User: One phenylalanine sits under several methionines of a 72-residue minibinder, and I want to know what that surface asks for. The protein is the HotDog ACOT-type domain-containing protein from Euryarchaeota.
Target: MSIMDTSAGMAASKFAHREFVTISVDALKFRKPAYQGDLIRTTAKVVWTSPRTAGLHVTSCRMSRSKWEGEEICSGFFFMVAIDDSMKPISIPQFTPNTEEEKLFWNLAKTARDAMK
Starting binder: SVELTSREAEMLLRSMSPEDRERMMRRVRRQAEEQARESSDEESRMMYRIALAMLVAAMAAVMEMYERARNS

In silico complex, binder last:
């Protein structure tokens, strides 16, 4: 059983116990076309947080047998907040950027978040 | 980080309550439609499906972060 299958099962269980509201999707840019039948792999990573909001960088790649690595077709930032039953935001775990790449993406996400206001 | 295929993302969406799924689909549809202006109908449908997969992957990544914090 792949680690992806395990992750999918865990995500489904957690959705049943928490509500997340997507507050914005920013800079979703389709750089290349994709067609029915293409193998698409999507990767998401938390790159920024505030006390109640998570910012994620998400990338989708088209995979092909003639290419060893996939081609990025779309990327963007997603911002989400967890809420309680009264629709009030609740605190989330915090991410601390350590590497230069993490700091770069932190600043990119912060810029995207600030532009939405 | 979380990596999903489009099929795995569809499985996760079906495991959600109908209300949660509809709410997420509405937000994603609006974004995908704004990016798909001047695109063919086929391109727009694929862009929508990809945007949904991205949303599902993002939610899974937030849940993964939660689990790591609880286990640390």
């Amino acid at each position: 059983m792949s680690i992806m299958d395990t992750s999918a099962g865990m995500a489904a269980s957690k959705f049943a116990h928490r509500e997340f509201v997507t507050i914005s999707v920013d800079a979703l840019k389709f750089r290349k076309p994709a067609y029915q039948g293409d193998l698409i792999r999507t990767t998401a990573k938390v790159v920024w947080t505030s006390p109640r909001t998570a910012g994620l960088h998400v990338t989708s790649c088209r995979m092909s047998r003639s290419k060893w690595e996939g081609e990025e077709i779309c990327s963007g930032f997603f911002f989400m907040v967890a809420i309680d039953d009264s629709m009030k935001p609740i605190s989330i775990p915090q991410f601390t950027p350590n590497t230069e790449e993490e700091k770069l993406f932190w600043n990119l996400a912060k810029t995207a978040r600030d532009a939405m206001k | 980080s979380v990596e999903l295929t489009s099929r795995e993302a569809e499985m996760l969406l079906r495991s959600m309550s109908p209300e949660d799924r509809e709410r997420m689909m509405r937000r994603v549809r609006r974004q995908a439609e704004e990016q798909a202006r001047e695109s063919s109908d086929e391109e727009s449908r694929m862009m929508y499906r990809i945007a949904l997969a991205m949303l599902v992957a993002a939610m899974a990544a937030v849940m993964e972060m939660y689990e790591r914090a609880r286990n640390s």
The phenylalanine is the target's Phe15. What surrounds it?

Model: The binder's Met16, Met59 and Met63 pack on it, and Glu67 forms a salt bridge with the neighboring target Lys14. Further along the binder's third helix, Met54 reaches a mostly greasy patch that includes the target's Leu28, Val58 and Phe78. At the other end, the binder's first strand pairs with the target's Thr42 and Ala44, backbone to backbone. All of this is computed, structures and verdicts alike: a prediction model's view of the interface decides each one, not a laboratory measurement.

User: Start with that strand. One variant combines leucine 4 to phenylalanine with alanine 60 to methionine, on the third helix near the target's Ala11 and Phe15. How does it do?

Model: It is predicted to bind more weakly, so the start remains the baseline. Phe4 keeps the backbone pairing with the target's Thr42, and Met60 packs on Ala11, which Ala60 only grazed. Yet the binder's Leu55 and Ala58 both lose the target's Met80. Perhaps the added bulk disturbs neighboring contacts, but the pair can't be split.

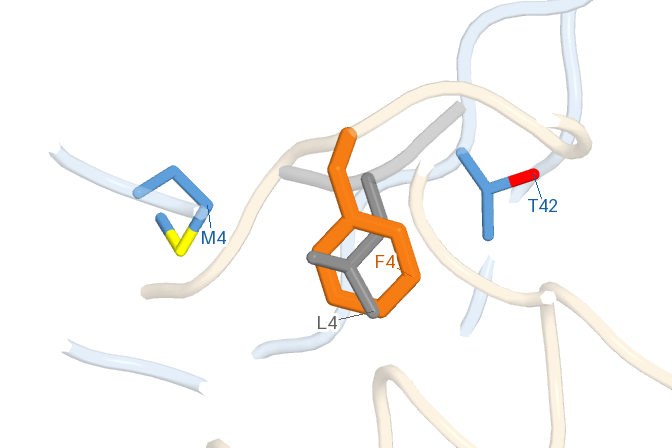
Leucine 4 to phenylalanine, with the old side chain in gray, the new one in orange and the target's Met4 and Thr42 in blue. Only one of the repeated predictions is pictured each time, with dashes for its possible hydrogen bonds; the text follows the consensus of the predictions, so the two can differ.

User: Next, two more third-helix swaps together: alanine 61 to phenylalanine, where the alanine packs on the target's Ala44, and methionine 63 to tryptophan, where the methionine covers Lys14, Phe15 and Phe20.

Model: Predicted affinity is much lower, and the baseline stands. The model can't settle on a reliable placement for this variant, so there are no new contacts to interpret. Both replacements are larger, and crowding is a reasonable guess, though either swap could be responsible.

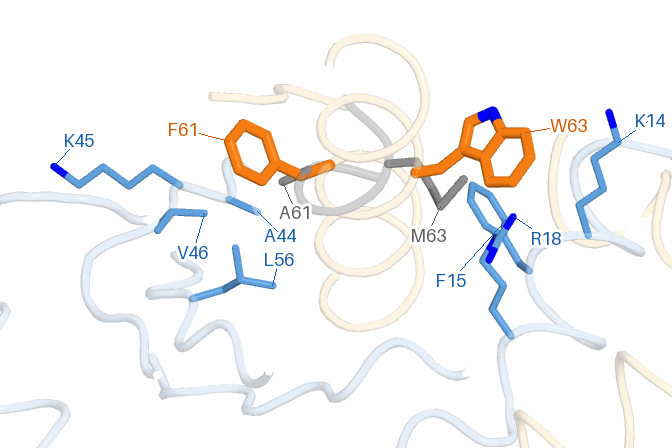
Methionine 63 to tryptophan and alanine 61 to phenylalanine, near the target's Lys14, Phe15, Arg18, Ala44, Lys45, Val46 and Leu56.

User: What about methionine 59 to tyrosine? That methionine touches the target's Phe15, Phe20 and Met80.

Model: This one ranks about level with the baseline, which is kept. Tyr59 still packs on Phe20 and Met80 but gives up Phe15. An aromatic ring can cover greasy neighbors much as methionine does, which may be why the loss costs so little.

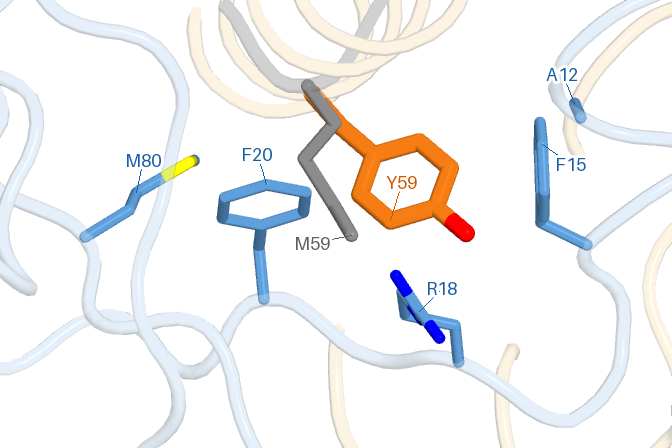
Methionine 59 to tyrosine, with the target's Ala12, Phe15, Arg18, Phe20 and Met80.

User: Now the charge near the end of the third helix: glutamate 67 to asparagine, facing the target's Lys14.

Model: Predicted affinity barely moves, and the baseline doesn't change. Asparagine has no charge, so the salt bridge with Lys14 disappears, and Asn67 finds no lasting contact of its own. The binder's Met63 also comes off Lys14, and Leu12 off Ala12. The salt bridge probably contributes little overall, perhaps because its gain is offset by the cost of stripping water from both charges.

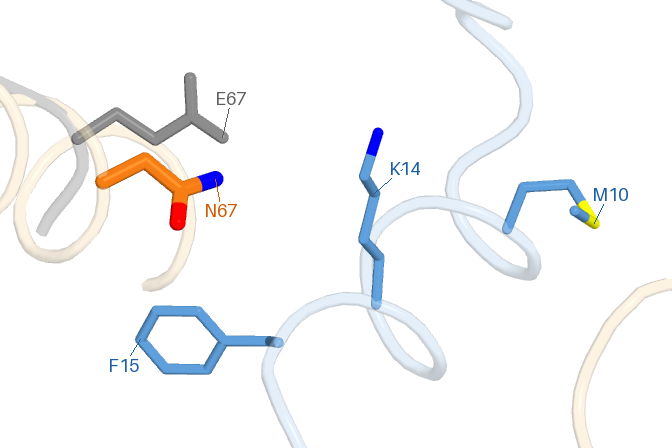
Glutamate 67 to asparagine, with the target's Met10, Lys14 and Phe15.

User: Then valine 2 to tyrosine, on the strand beside the target's Ala44, together with methionine 54 to tyrosine, in that greasy patch.

Model: The variant is expected to lose a great deal of affinity, and the baseline holds. Again no trustworthy pose emerges, so what the tyrosines touch is unknown. Met54 had reached seven target residues, from Leu28 and Thr42 to Phe78, and a rigid ring may not fit where a flexible chain did. Still, Val2 changed as well.

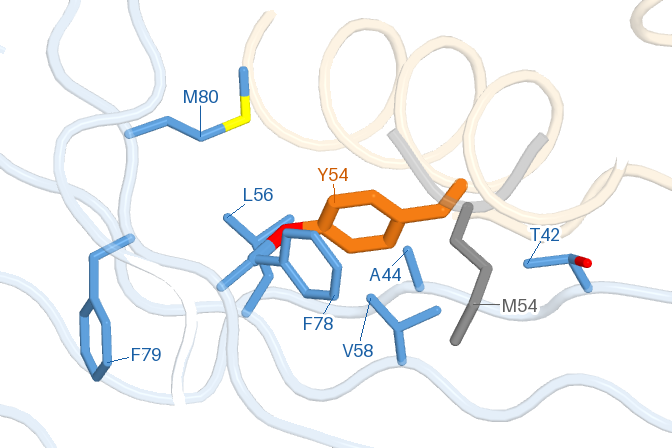
Methionine 54 to tyrosine, near the target's Thr42, Ala44, Leu56, Val58, Phe78, Phe79 and Met80.

User: One helical turn on from Met54 is Ala58, against the target's Leu56, Phe78 and Met80. What does alanine 58 to lysine do?

Model: It ranks worse than the baseline, which is retained. Lys58 packs on Leu56, Val58 and Phe78 but loses Met80, and the whole binder shifts. The binder's Gln31 leaves the target's Val25, and Gln35 drops its side-chain hydrogen bond to the backbone of Leu28. The likely problem is bulk where alanine was small, though lysine alone can't separate size from charge.

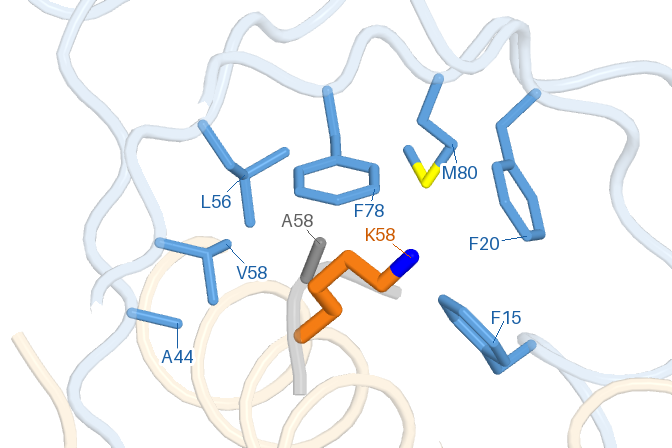
Alanine 58 to lysine, with the target's Phe15, Phe20, Ala44, Leu56, Val58, Phe78 and Met80.

User: On the second helix, Arg27 packs on the target's Thr22 and its side chain hydrogen-bonds to that residue's backbone. How does arginine 27 to leucine fare?

Model: This swap is expected to enhance affinity, and it becomes the new baseline. The contacts don't explain why: the hydrogen bond and the packing on Thr22 both go, Leu27 makes no steady contact, and the binder's Leu55 loses Met80. One possibility is that burying a charged arginine near the interface cost more than its hydrogen bond returned.

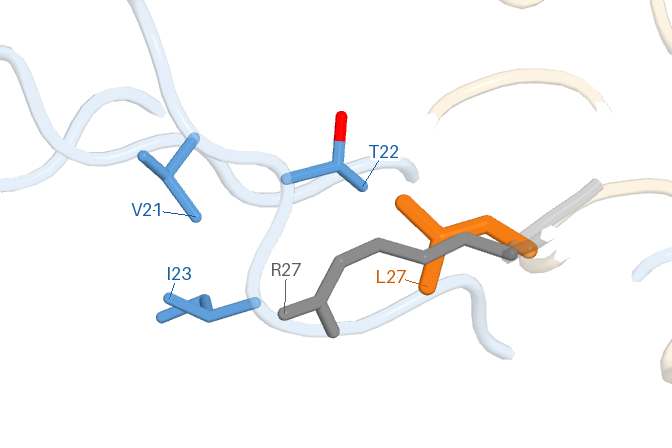
Arginine 27 to leucine, with the target's Val21, Thr22 and Ile23.

User: With Leu27 in place, take glutamate 3 to leucine, on the strand by the target's Arg41, plus methionine 54 to valine.

Model: Predicted affinity falls sharply, so the Leu27 design stays the baseline. Val54 keeps Leu28, Val58 and Phe78 but loses Thr42, Thr59, Cys74 and Ser75, as might be expected of a shorter side chain. Leu3 only grazes Arg41, which Glu3 had packed on. Elsewhere, the binder's Glu42 and Glu43 let go of the target's Tyr35. The two swaps' shares remain unknown.

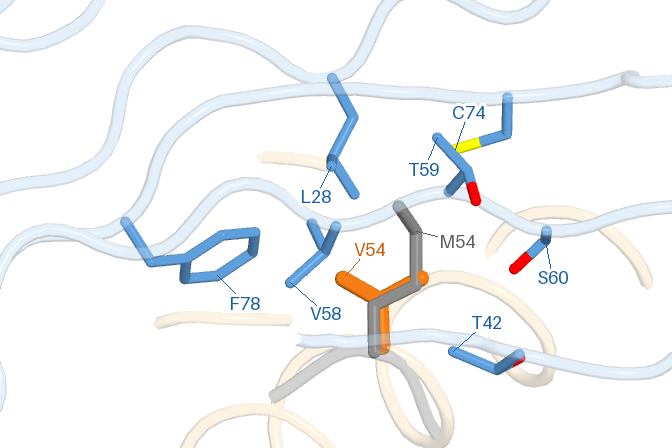
Methionine 54 to valine, with the target's Leu28, Thr42, Val58, Thr59, Ser60, Cys74 and Phe78.

User: Back to position 58, this time without a charge: alanine 58 to methionine.

Model: The variant is predicted to bind more weakly, and the baseline is unchanged. Met58 adds Val58 to the contacts with Leu56 and Phe78, but the binder's Gln31 loses both its packing on Val25 and its hydrogen bond to that residue's backbone. Since an uncharged side chain also does poorly, size looks like the more likely difficulty.

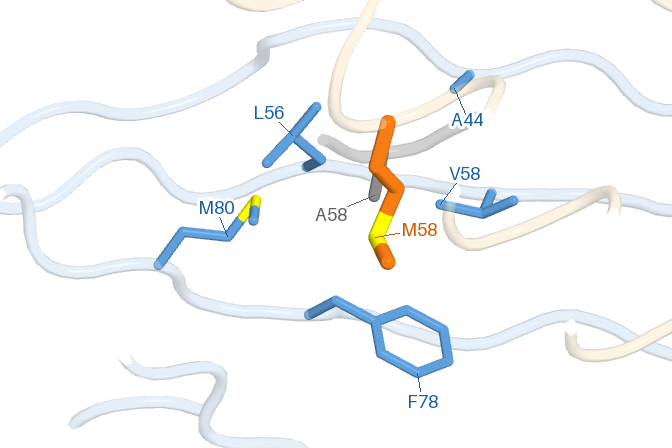
Alanine 58 to methionine, with the target's Ala44, Leu56, Val58, Phe78 and Met80.

User: Next, alanine 51 to methionine, beside the target's Leu28 and Phe30, along with glutamate 64 to leucine, which sits at a spot with no steady target contact.

Model: Together they rank worse, and the baseline survives. Met51 does pack on Leu28 and Phe30, which Ala51 merely brushed, while Leu64 hardly meets the target's Thr6. Gln31 again loses its hydrogen bond to the backbone of Val25. The added greasy contact evidently doesn't compensate, and the contacts don't show which swap does the harm.

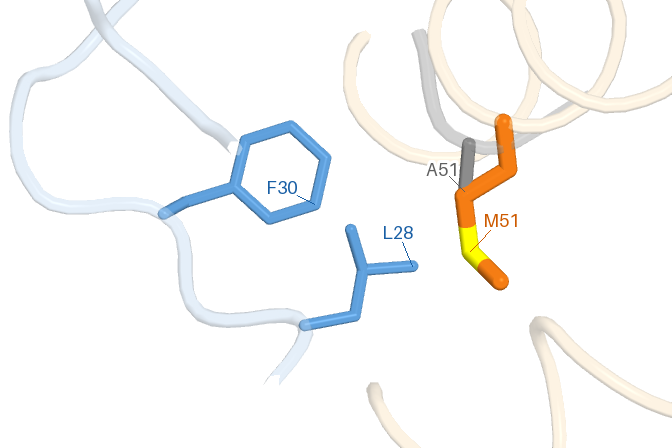
Alanine 51 to methionine, with the target's Leu28 and Phe30.

User: And leucine 4 to methionine on the strand, joined with alanine 58 to leucine?

Model: Affinity is predicted to be far lower, leaving the baseline where it was. Met4 preserves the backbone pairing with Thr42. Leu58 touches Leu56, Val58 and Phe78, but the binder shifts, Gln31 loses its hydrogen bond at Val25, and Glu42 and Glu43 lose Tyr35. That fits the idea of limited room at position 58, though Met4 could share the blame.

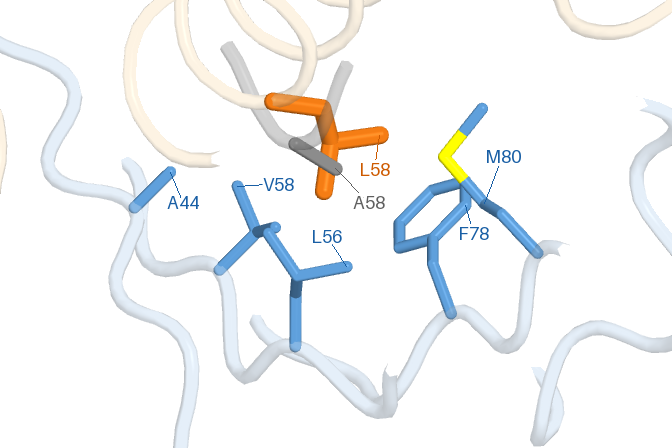
Alanine 58 to leucine, with the target's Ala44, Leu56, Val58, Phe78 and Met80.

User: Try the first helix: serine 15 to histidine, near the target's Ala12.

Model: There is no real change in predicted affinity, and the baseline is kept. Both serine and histidine only skim Ala12, so a swap here probably has little to act on.

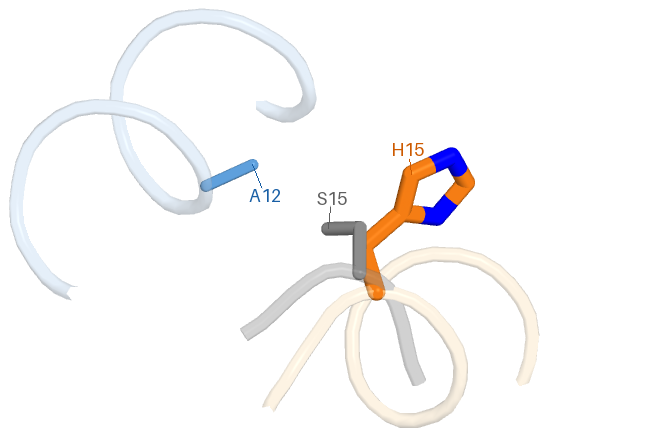
Serine 15 to histidine, with the target's Ala12.

User: Now leucine 27 to isoleucine, paired with tyrosine 66 to glutamate, where the tyrosine packs on the target's Pro93.

Model: This variant ranks far worse, and Leu27 stays in the baseline. No dependable pose is predicted, so its contacts can't be read. Replacing an aromatic ring with a negative charge against proline is the more drastic change and may be the cause, but the pair leaves that open.

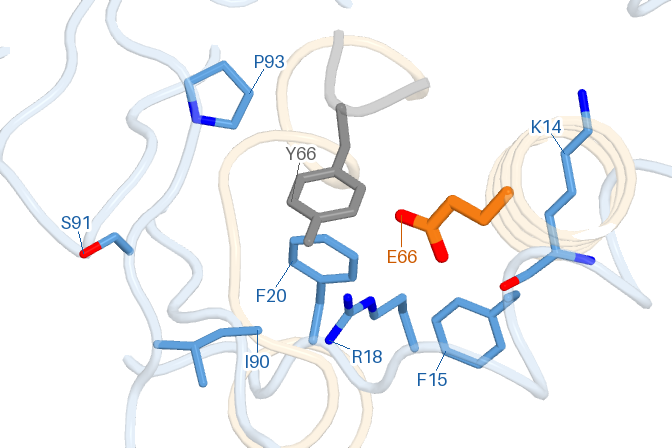
Tyrosine 66 to glutamate, laid onto the earlier design's pose, with the target's Lys14, Phe15, Arg18, Phe20, Ile90, Ser91 and Pro93.

User: Two third-helix swaps again: glutamate 43 to glutamine, by the target's Pro33 and Tyr35, and leucine 55 to glycine, where the leucine packs on Phe78.

Model: The pair is predicted to bind much more tightly, and both swaps carry forward into a new baseline. Gln43 gives up Pro33 and the hydrogen bond to Tyr35, but still packs on Tyr35, and its side chain now hydrogen-bonds to the backbone of Ala34. Gly55 only skims Phe78 and Met80. Elsewhere, the binder's Leu12 reaches Phe15, Arg23 reaches Val21, and Leu27 now packs on Ser24. Removing bulk at 55 may let the binder settle closer, but neither swap was tested alone.

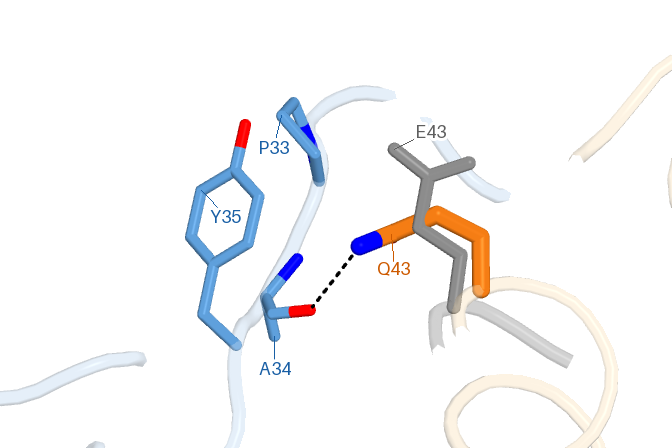
Glutamate 43 to glutamine, with the target's Pro33, Ala34 and Tyr35.

User: Does glutamate 67 to asparagine behave differently on this new baseline?

Model: No, it comes out about even once more, and the baseline keeps Glu67. The salt bridge with Lys14 is lost, and Asn67 just grazes Lys14 and Glu19. The binder's Glu3 gains a salt bridge with the target's Arg41. As before, the charge at 67 appears to add little.

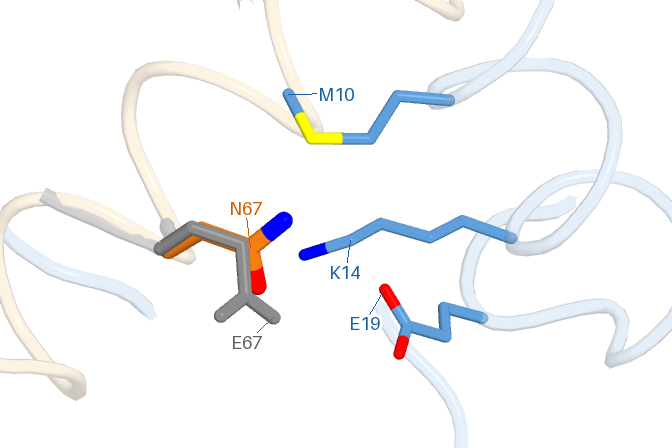
Glutamate 67 to asparagine on the later design, with the target's Met10, Lys14 and Glu19.

User: And on the second helix, glutamate 19 to arginine with aspartate 20 to valine, near the target's Arg18 and Glu19?

Model: Predicted affinity is practically the same, so neither swap is adopted. Arg19 forms a salt bridge with the target's Glu19 and packs on Met87, while Val20 trades Arg18 for Glu19. Meanwhile Leu27 loses Ser24 and Val25, and Gln31 loses Asp26. Those gains and losses may roughly cancel.

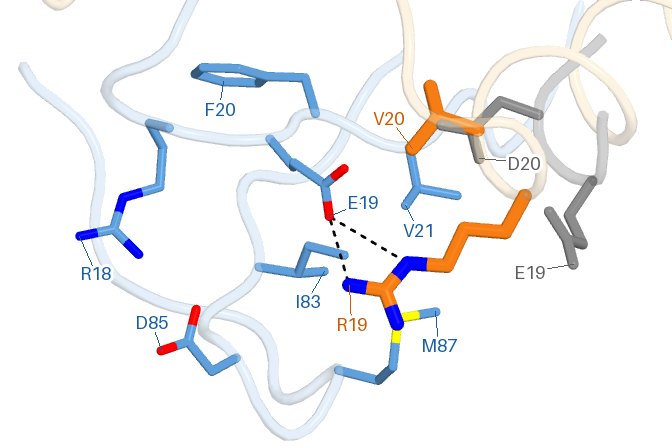
Aspartate 20 to valine and glutamate 19 to arginine, with the target's Arg18, Glu19, Phe20, Val21, Ile83, Asp85 and Met87.

User: Which design is the overall best, then?

Model: It is the one with leucine at 27, glutamine at 43 and glycine at 55, and its predicted affinity is far higher than the start's.
Final binder: SVELTSREAEMLLRSMSPEDRERMMRLVRRQAEEQARESSDEQSRMMYRIALAMGVAAMAAVMEMYERARNS

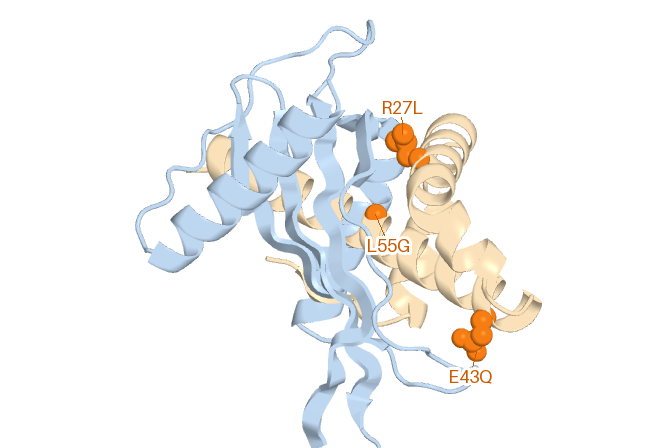
The whole final complex, with the target in pale blue, the binder in pale orange and the side chains that differ from the start as orange spheres.

User: So what does this target want from a binder?

Model: The predictions favor a third helix that lays flexible, greasy side chains over the target's greasy surface. Met54 covers the patch around Leu28, Val58 and Phe78; both variants that replaced it fell far behind, though each carried a second swap. Met63 and Tyr66 also look worth keeping, with the same doubt. Position 59 is more forgiving, since tyrosine does about as well as methionine.

Position 58 wants to stay small. Lysine and methionine each rank worse there alone, and leucine does much worse alongside another swap. More contact isn't automatically better: methionines at 51 and 60 gained packing, yet both came in losing pairs.

On the second helix, leucine is favored over arginine at 27, and Gln31 and Gln35 suit the exposed backbone around Val25 to Phe30. Glutamine at 43 and glycine at 55 are favored as a pair, with their separate shares unknown. The first strand should keep its backbone pairing with Thr42 and Ala44, though pairing alone doesn't rescue a variant.

Charge matters less than it seems: losing the salt bridge to Lys14 changes little on either baseline, and adding one to Glu19, along with a neighboring swap, brings no predicted gain. What to avoid is bulk at 58 and, more tentatively, large rings at 61 and 63 or a shorter side chain at 54.